Biochemist: A lone tryptophan stands out among the leucines and charged residues of this largely helical site on a winged helix-turn-helix transcriptional regulator from Lentzea tibetensis.

The target is: MDVIGGKWRTVILAHLKEGTHTYGELRRKMPGISEKMFVQRLNELREAGLVGRTEVPPHVEYALTGEGRSLAPVLQALYDWGLTRMPT

The starting nanobody is: QVQLQESGGGLVQPGGSLRLSCIASGRTSDILLIGWFRQVPGKERTFVSGILWGGDTTYYVNSVKGRFTISRDRAKNTVYLQMNSLKPEDTAVYYCAALNLNTFKLYWGQGTQVTVSS

The predicted pose of the binder on its target:
Amino acid sequence: MDVIGGKWRTVILAHLKEGTHTYGELRRKMPGISEKMFVQRLNELREAGLVGRTEVPPHVEYALTGEGRSLAPVLQALYDWGLTRMPT
Amino acid sequence: QVQLQESGGGLVQPGGSLRLSCIASGRTSDILLIGWFRQVPGKERTFVSGILWGGDTTYYVNSVKGRFTISRDRAKNTVYLQMNSLKPEDTAVYYCAALNLNTFKLYWGQGTQVTVSS
Repeated sequence: MDVIGGKWRTVILAHLKEGTHTYGELRRKMPGISEKMFVQRLNELREAGLVGRTEVPPHVEYALTGEGRSLAPVLQALYDWGLTRMPT
Repeated sequence: QVQLQESGGGLVQPGGSLRLSCIASGRTSDILLIGWFRQVPGKERTFVSGILWGGDTTYYVNSVKGRFTISRDRAKNTVYLQMNSLKPEDTAVYYCAALNLNTFKLYWGQGTQVTVSS
């Protein structure tokens, strides 16, 4: 069982539930994650269709997609319930 | 990978009922949650209802509570959405979706049209 990946995806979703973030804003709220792991987890959420990336020059912004916003309460409940199987 | 096949859409008058079916095949052991999203043209797909694959816990968006019921037949790997008291605002393409337990990727069926017209 690997809960580390689930923790970081949960933290990213929790922050984006609160609103749109630039990369830097989101990264600064997560000081315990390596840069490589942060990028990987963020991309996994984008590939899952739950997080969107928009260029708003001079920055890039991240937000929940419509699908992400509609699933966020369910996903938060599942994370709080304690998912025990995570991808490695 | 999981494959999803929907059926049961159609045309119905307001107040009517439809029952959607979704058969899951392939790698179903990694499903965390399976259920339904719907999409109106020009808008993103939005969650309607879901059921935990490993249990009986169900979830509904507020606009369908009391009218829609999700259920499953474990022996057939089939999920049903009973839609009662249908309204014109329920008109959409309904997609079966499965959330992967490990990757959190959503896998989608092809969609089935539901039209509620007066």

Structural biologist: All structures and binding effects here come from computer prediction, not laboratory measurement. Numbering runs sequentially along each chain, without an antibody scheme. The tryptophan is target W81, in a helix. At the start, the nanobody's framework lies against target E67, S70, L71 and V74, while its CDR loops reach R9, L75 and L78.

Biochemist: Binder N102, in CDR3, hydrogen-bonds through its backbone to target R9. What does N102F do?

Structural biologist: It is predicted to weaken binding, and no reliable pose emerges. The ring may be hard to accommodate here. The parent sequence, our best so far, stays.

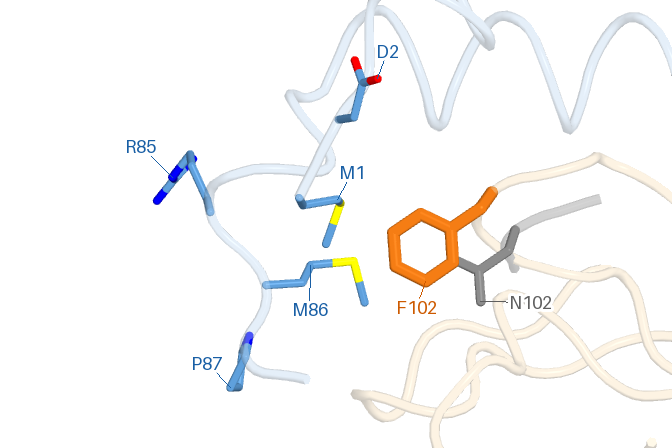
N102F near target M1, D2, R85, M86 and P87, with the old side chain gray, the new one orange and target residues blue. The close-ups each come from a single predicted structure, whose polar contacts are dashed; the text counts only contacts that most of the models share.

Biochemist: T57 in CDR2 has no steady contact with the target. And T57Y?

Structural biologist: Predicted affinity rises, making this mutant the parent sequence. Y57 lies against target A77, L78 and W81, and binder Y59 gains A77, though binder F37 loses E67. The ring probably covers a hydrophobic patch beyond threonine's reach.

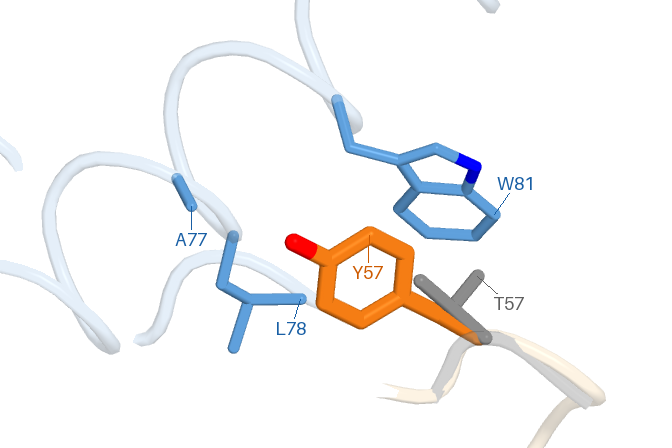
T57Y by target A77, L78 and W81, with the old binder laid onto the new pose.

Biochemist: F104 in CDR3 now touches target R9, L50 and L75. What about F104W?

Structural biologist: That is predicted to stabilize the complex and is carried forward. W104 keeps R9 and L75, gives up L50, and adds G6 and L45. The broader indole seems to fill this space better.

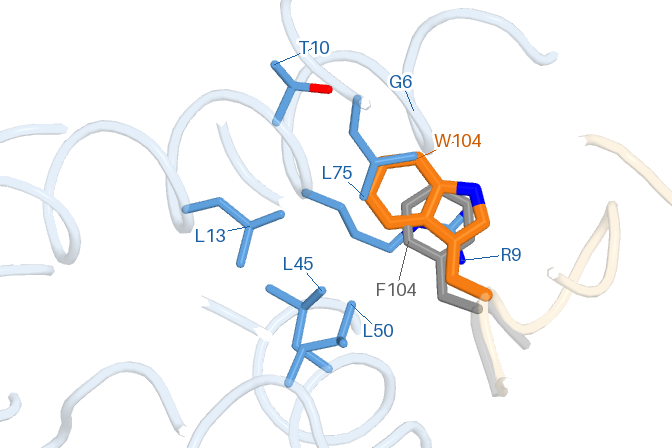
F104W among target G6, R9, T10, L13, L45, L50 and L75.

Biochemist: L52 in CDR2 rests on target L78 and W81. How does L52R fare?

Structural biologist: Predicted affinity falls, so leucine stays. R52 holds L78 but loses W81, while binder W104 picks up T10. A charge may suit this nonpolar patch less well.

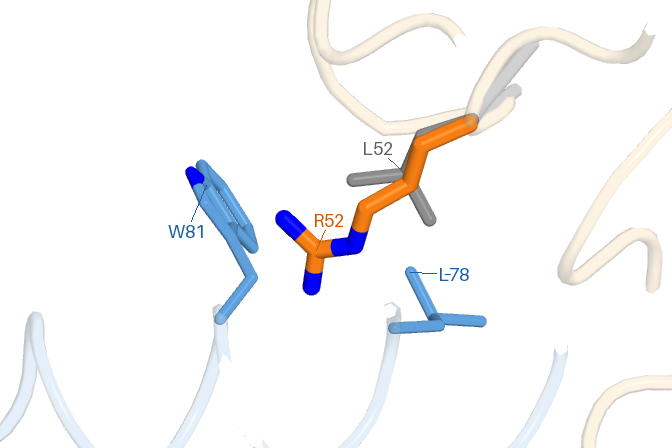
L52R beside target L78 and W81.

Biochemist: L99 in CDR3 only grazes target L71 and L75. What happens with L99I?

Structural biologist: Predicted binding is essentially unchanged, and the parent sequence stands. I99 settles against L71, but moving the branch apparently adds little.

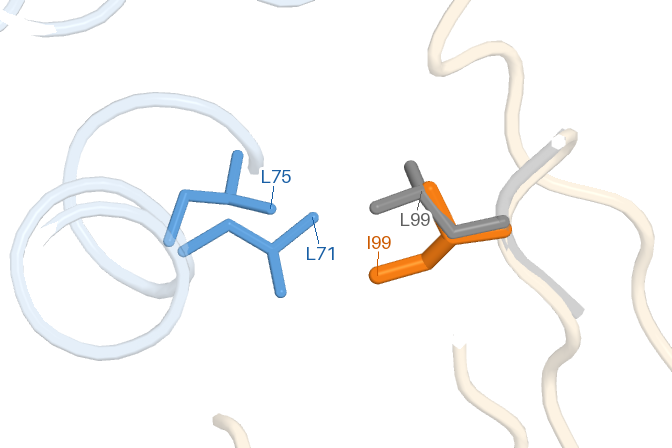
L99I beside target L71 and L75.

Biochemist: L32 in CDR1 touches target L78, and T103 in CDR3 brushes R9, E44 and A48. What of L32I with T103L?

Structural biologist: The pair is predicted to destabilize the complex severely and is dropped. With no dependable pose, contacts cannot explain the loss, and either change could be responsible.

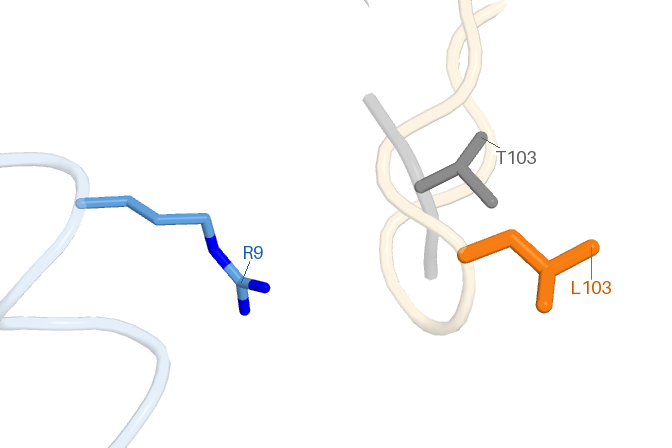
T103L near target R9.

Biochemist: Y59 in CDR2 covers target V74 and A77. What does Y59Q give?

Structural biologist: It is predicted to weaken binding, so tyrosine remains. Q59 retains V74 but loses A77. A flexible amide probably covers these small hydrophobic residues less well than a ring.

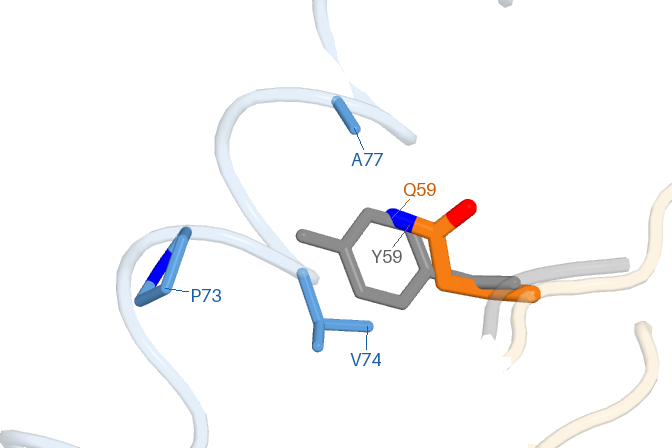
Y59Q by target P73, V74 and A77.

Biochemist: Suppose Y59F replaces that tyrosine on V74 and A77, while L99P replaces the leucine skimming L71 and L75?

Structural biologist: Predicted affinity falls steeply, no trustworthy pose remains, and neither change is kept. Proline could distort CDR3, but the lost hydroxyl cannot be ruled out.

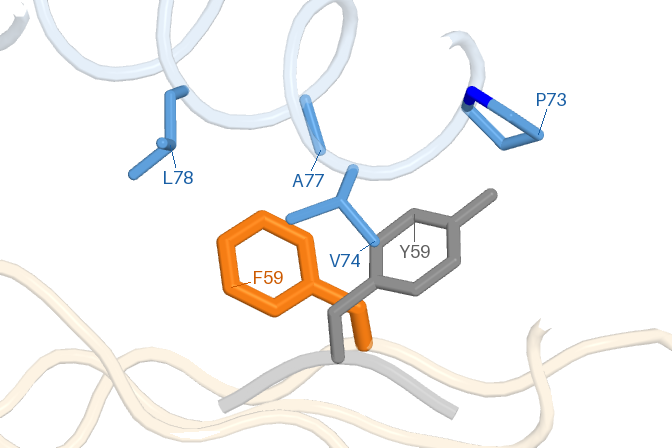
Y59F by target P73, V74, A77 and L78.

Biochemist: Y57 spans target A77, L78 and W81. What about Y57I?

Structural biologist: This mutant is predicted to destabilize the complex and is set aside. I57 reaches only W81, and binder Y59 loses A77. Binder L32 gains M1 and F37 regains E67, but these apparently cannot replace the ring's coverage.

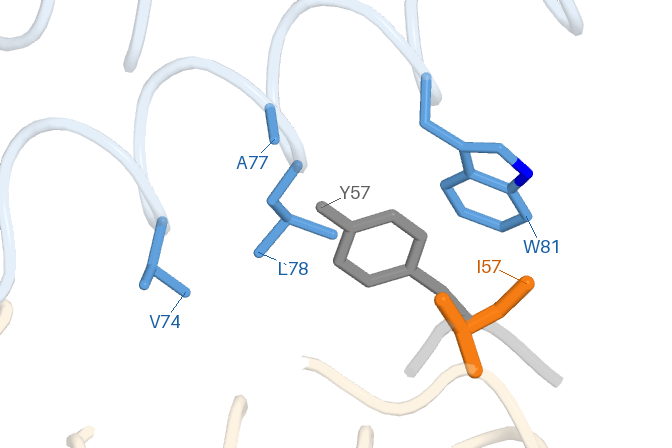
Y57I by target V74, A77, L78 and W81.

Biochemist: L99 sits at the edge of target L71 and L75, and L101, also in CDR3, has no consistent contact. How about L99M with L101R?

Structural biologist: Together they are predicted to strengthen binding, and both enter the parent sequence. M99 packs against L75, while R101 just brushes M1 and R9. Flexible methionine may fit better, or arginine may suit an exposed position. Neither can be credited alone.

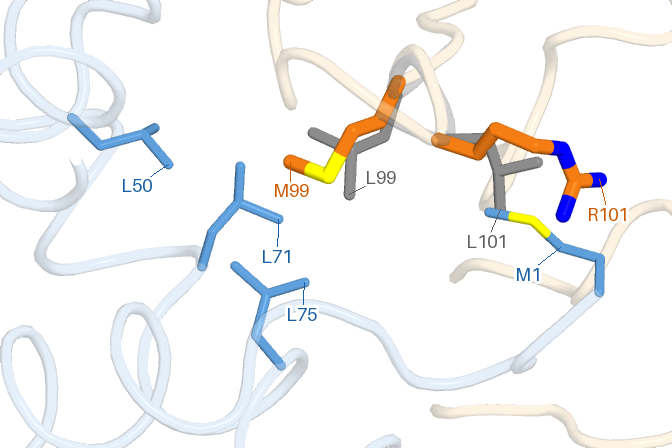
L99M and L101R with target M1, L50, L71 and L75.

Biochemist: L32 contacts target L78, and K105 in CDR3 lies along E47 and A48. What do L32F and K105Y do together?

Structural biologist: Predicted affinity falls, and the parent sequence is retained. F32 keeps L78 and adds M1, while Y105 keeps only E47. Binder F37 gains E67, binder E44 gains G66, and binder T103 forms a backbone hydrogen bond to R9. Losing a positive charge near E47 might outweigh these, though F32 could also be responsible.

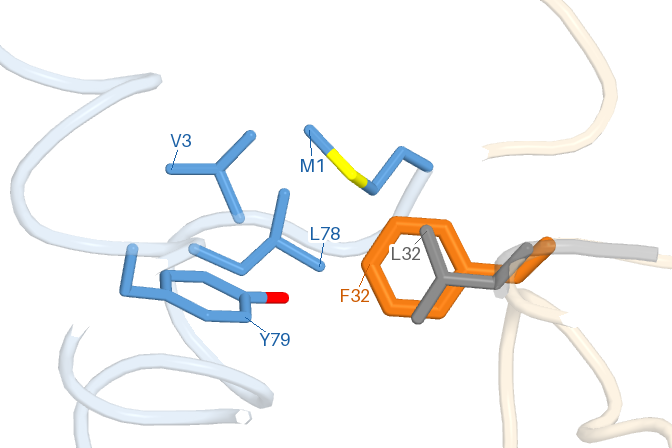
L32F among target M1, V3, L78 and Y79.

Biochemist: L52 still rests on target L78 and W81. What does L52R do in this parent sequence?

Structural biologist: Predicted affinity holds about level, and leucine stays. This time R52 touches both L78 and W81, and binder W104 again gains T10. Arginine's hydrocarbon stem can perhaps substitute for leucine, so the earlier penalty may depend on context.

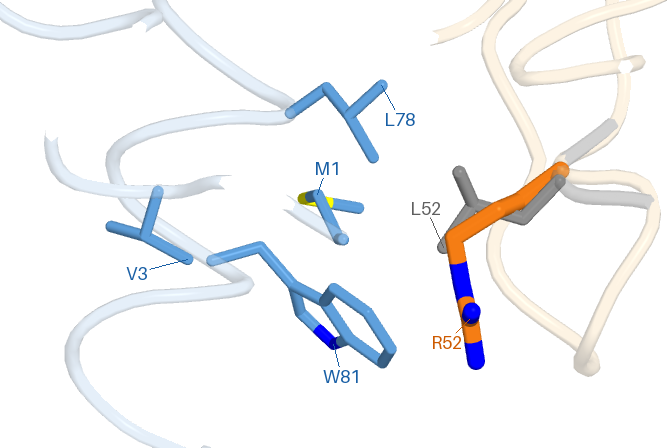
L52R with target M1, V3, L78 and W81.

Biochemist: And Y57L, replacing the ring on target A77, L78 and W81?

Structural biologist: That is predicted to weaken binding, so Y57 stays. Like isoleucine, leucine touches only W81, although binder E44 gains G66. Hydrophobicity without the ring's reach seems insufficient.

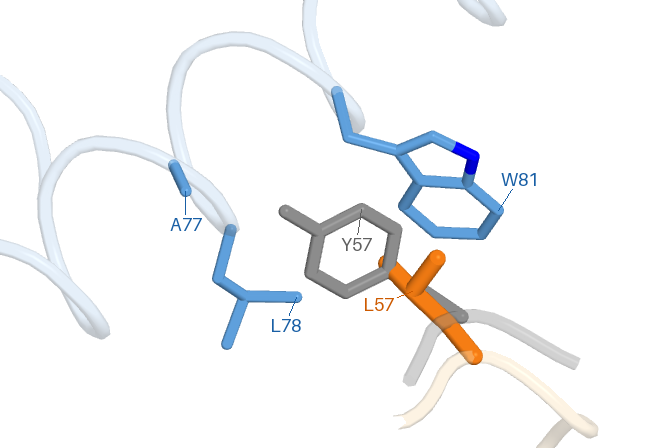
Y57L beside target A77, L78 and W81.

Biochemist: W104 contacts target G6, R9, L45 and L75. What if it reverts, with W104F?

Structural biologist: Predicted affinity falls sharply, and tryptophan is kept. F104 holds R9 and L75 but loses G6 and L45, which supports the idea that the larger ring fills this space.

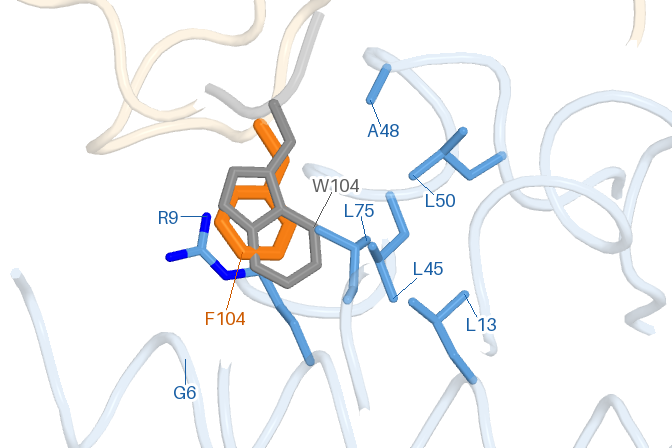
W104F among target G6, R9, L13, L45, A48, L50 and L75.

Biochemist: L52 lies on target L78 and W81, and R101 skims M1 and R9. What comes of L52V with R101Y?

Structural biologist: The combination is predicted to destabilize the complex and is discarded. V52 loses W81 while keeping L78, and Y101 merely grazes D2. Valine may be too short, but the two effects cannot be separated.

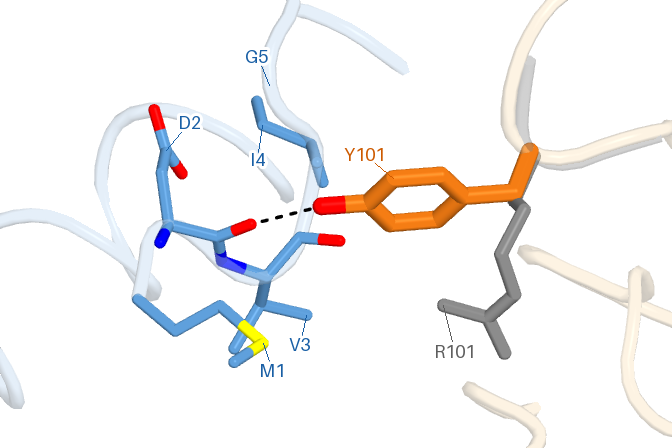
R101Y near target M1, D2, V3, I4 and G5.

Biochemist: Y57 covers target A77, L78 and W81, and M99 meets L75. What about Y57V with M99W?

Structural biologist: They are predicted to weaken binding greatly, so the parent sequence stands. V57 has no steady contact, W99 stays on L75, and binder L32 loses L78. Binder W104 gains T10 and L13, and binder T103 makes a backbone hydrogen bond to R9. The missing tyrosine plausibly contributes, though bulky W99 may too.

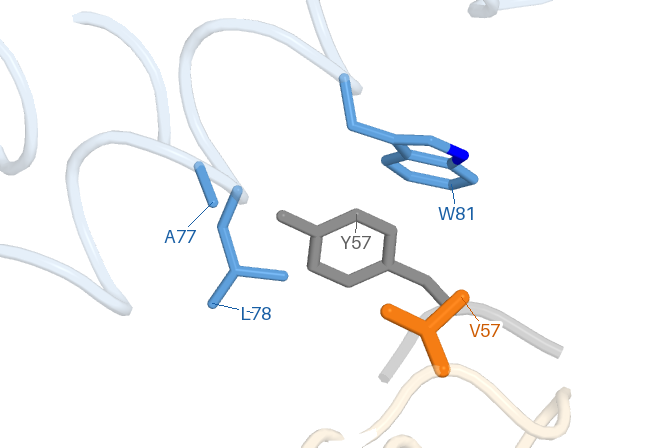
Y57V by target A77, L78 and W81.

Biochemist: N102 still has its backbone hydrogen bond to target R9. What does N102I do?

Structural biologist: Predicted affinity hardly moves, and asparagine remains. I102 keeps the bond, presumably because it needs no particular side chain, although phenylalanine was not tolerated earlier.

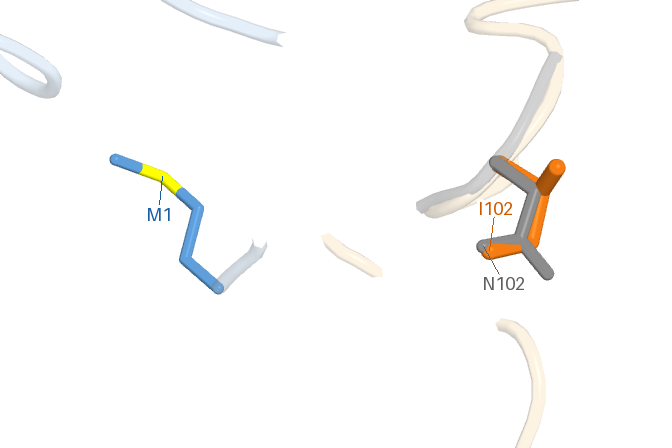
N102I near target M1.

Biochemist: Which design comes out best overall?

Structural biologist: The one carrying T57Y, L99M, L101R and F104W. Its predicted binding is far stronger than the starting nanobody's, and its modelled interface is confident.

Its sequence is: QVQLQESGGGLVQPGGSLRLSCIASGRTSDILLIGWFRQVPGKERTFVSGILWGGDYTYYVNSVKGRFTISRDRAKNTVYLQMNSLKPEDTAVYYCAAMNRNTWKLYWGQGTQVTVSS

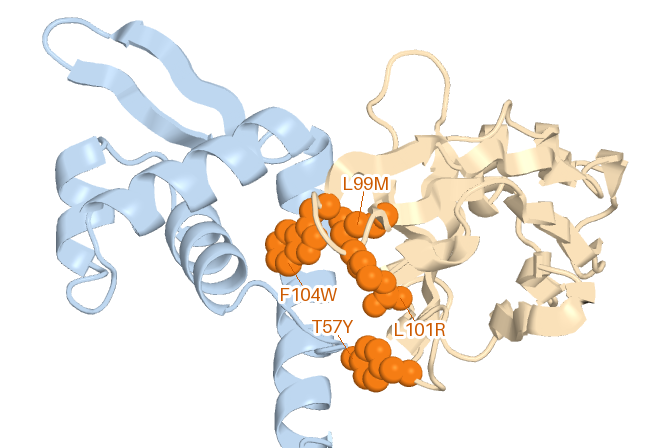
The final complex, with the target pale blue, the binder pale orange and side chains that differ from the start as orange spheres.

Biochemist: So what does this target want from a binder?

Structural biologist: The predictions favor broad aromatic side chains on its hydrophobic surfaces. That means tryptophan at binder position 104 against target G6, R9, L45 and L75, tyrosine at 57 across A77, L78 and W81, and tyrosine at 59 over V74 and A77. Leucines at 32 and 52 complete the cover of L78. M99, on target L75, and R101 are favored as a pair, while position 102 offers its backbone to R9.

The framework contributes too, though no mutant probes it. Binder F47 lies on target S70, L71 and V74, and binder E44 and R45 form salt bridges with target R69 and E67, respectively.

The predictions argue against aliphatic replacements at binder position 57, a smaller ring at 104, glutamine at 59 and phenylalanine at 102. Arginine at 52 is neutral at best. Changes seen only in losing pairs, such as L99P and M99W, call for caution but cannot be blamed individually.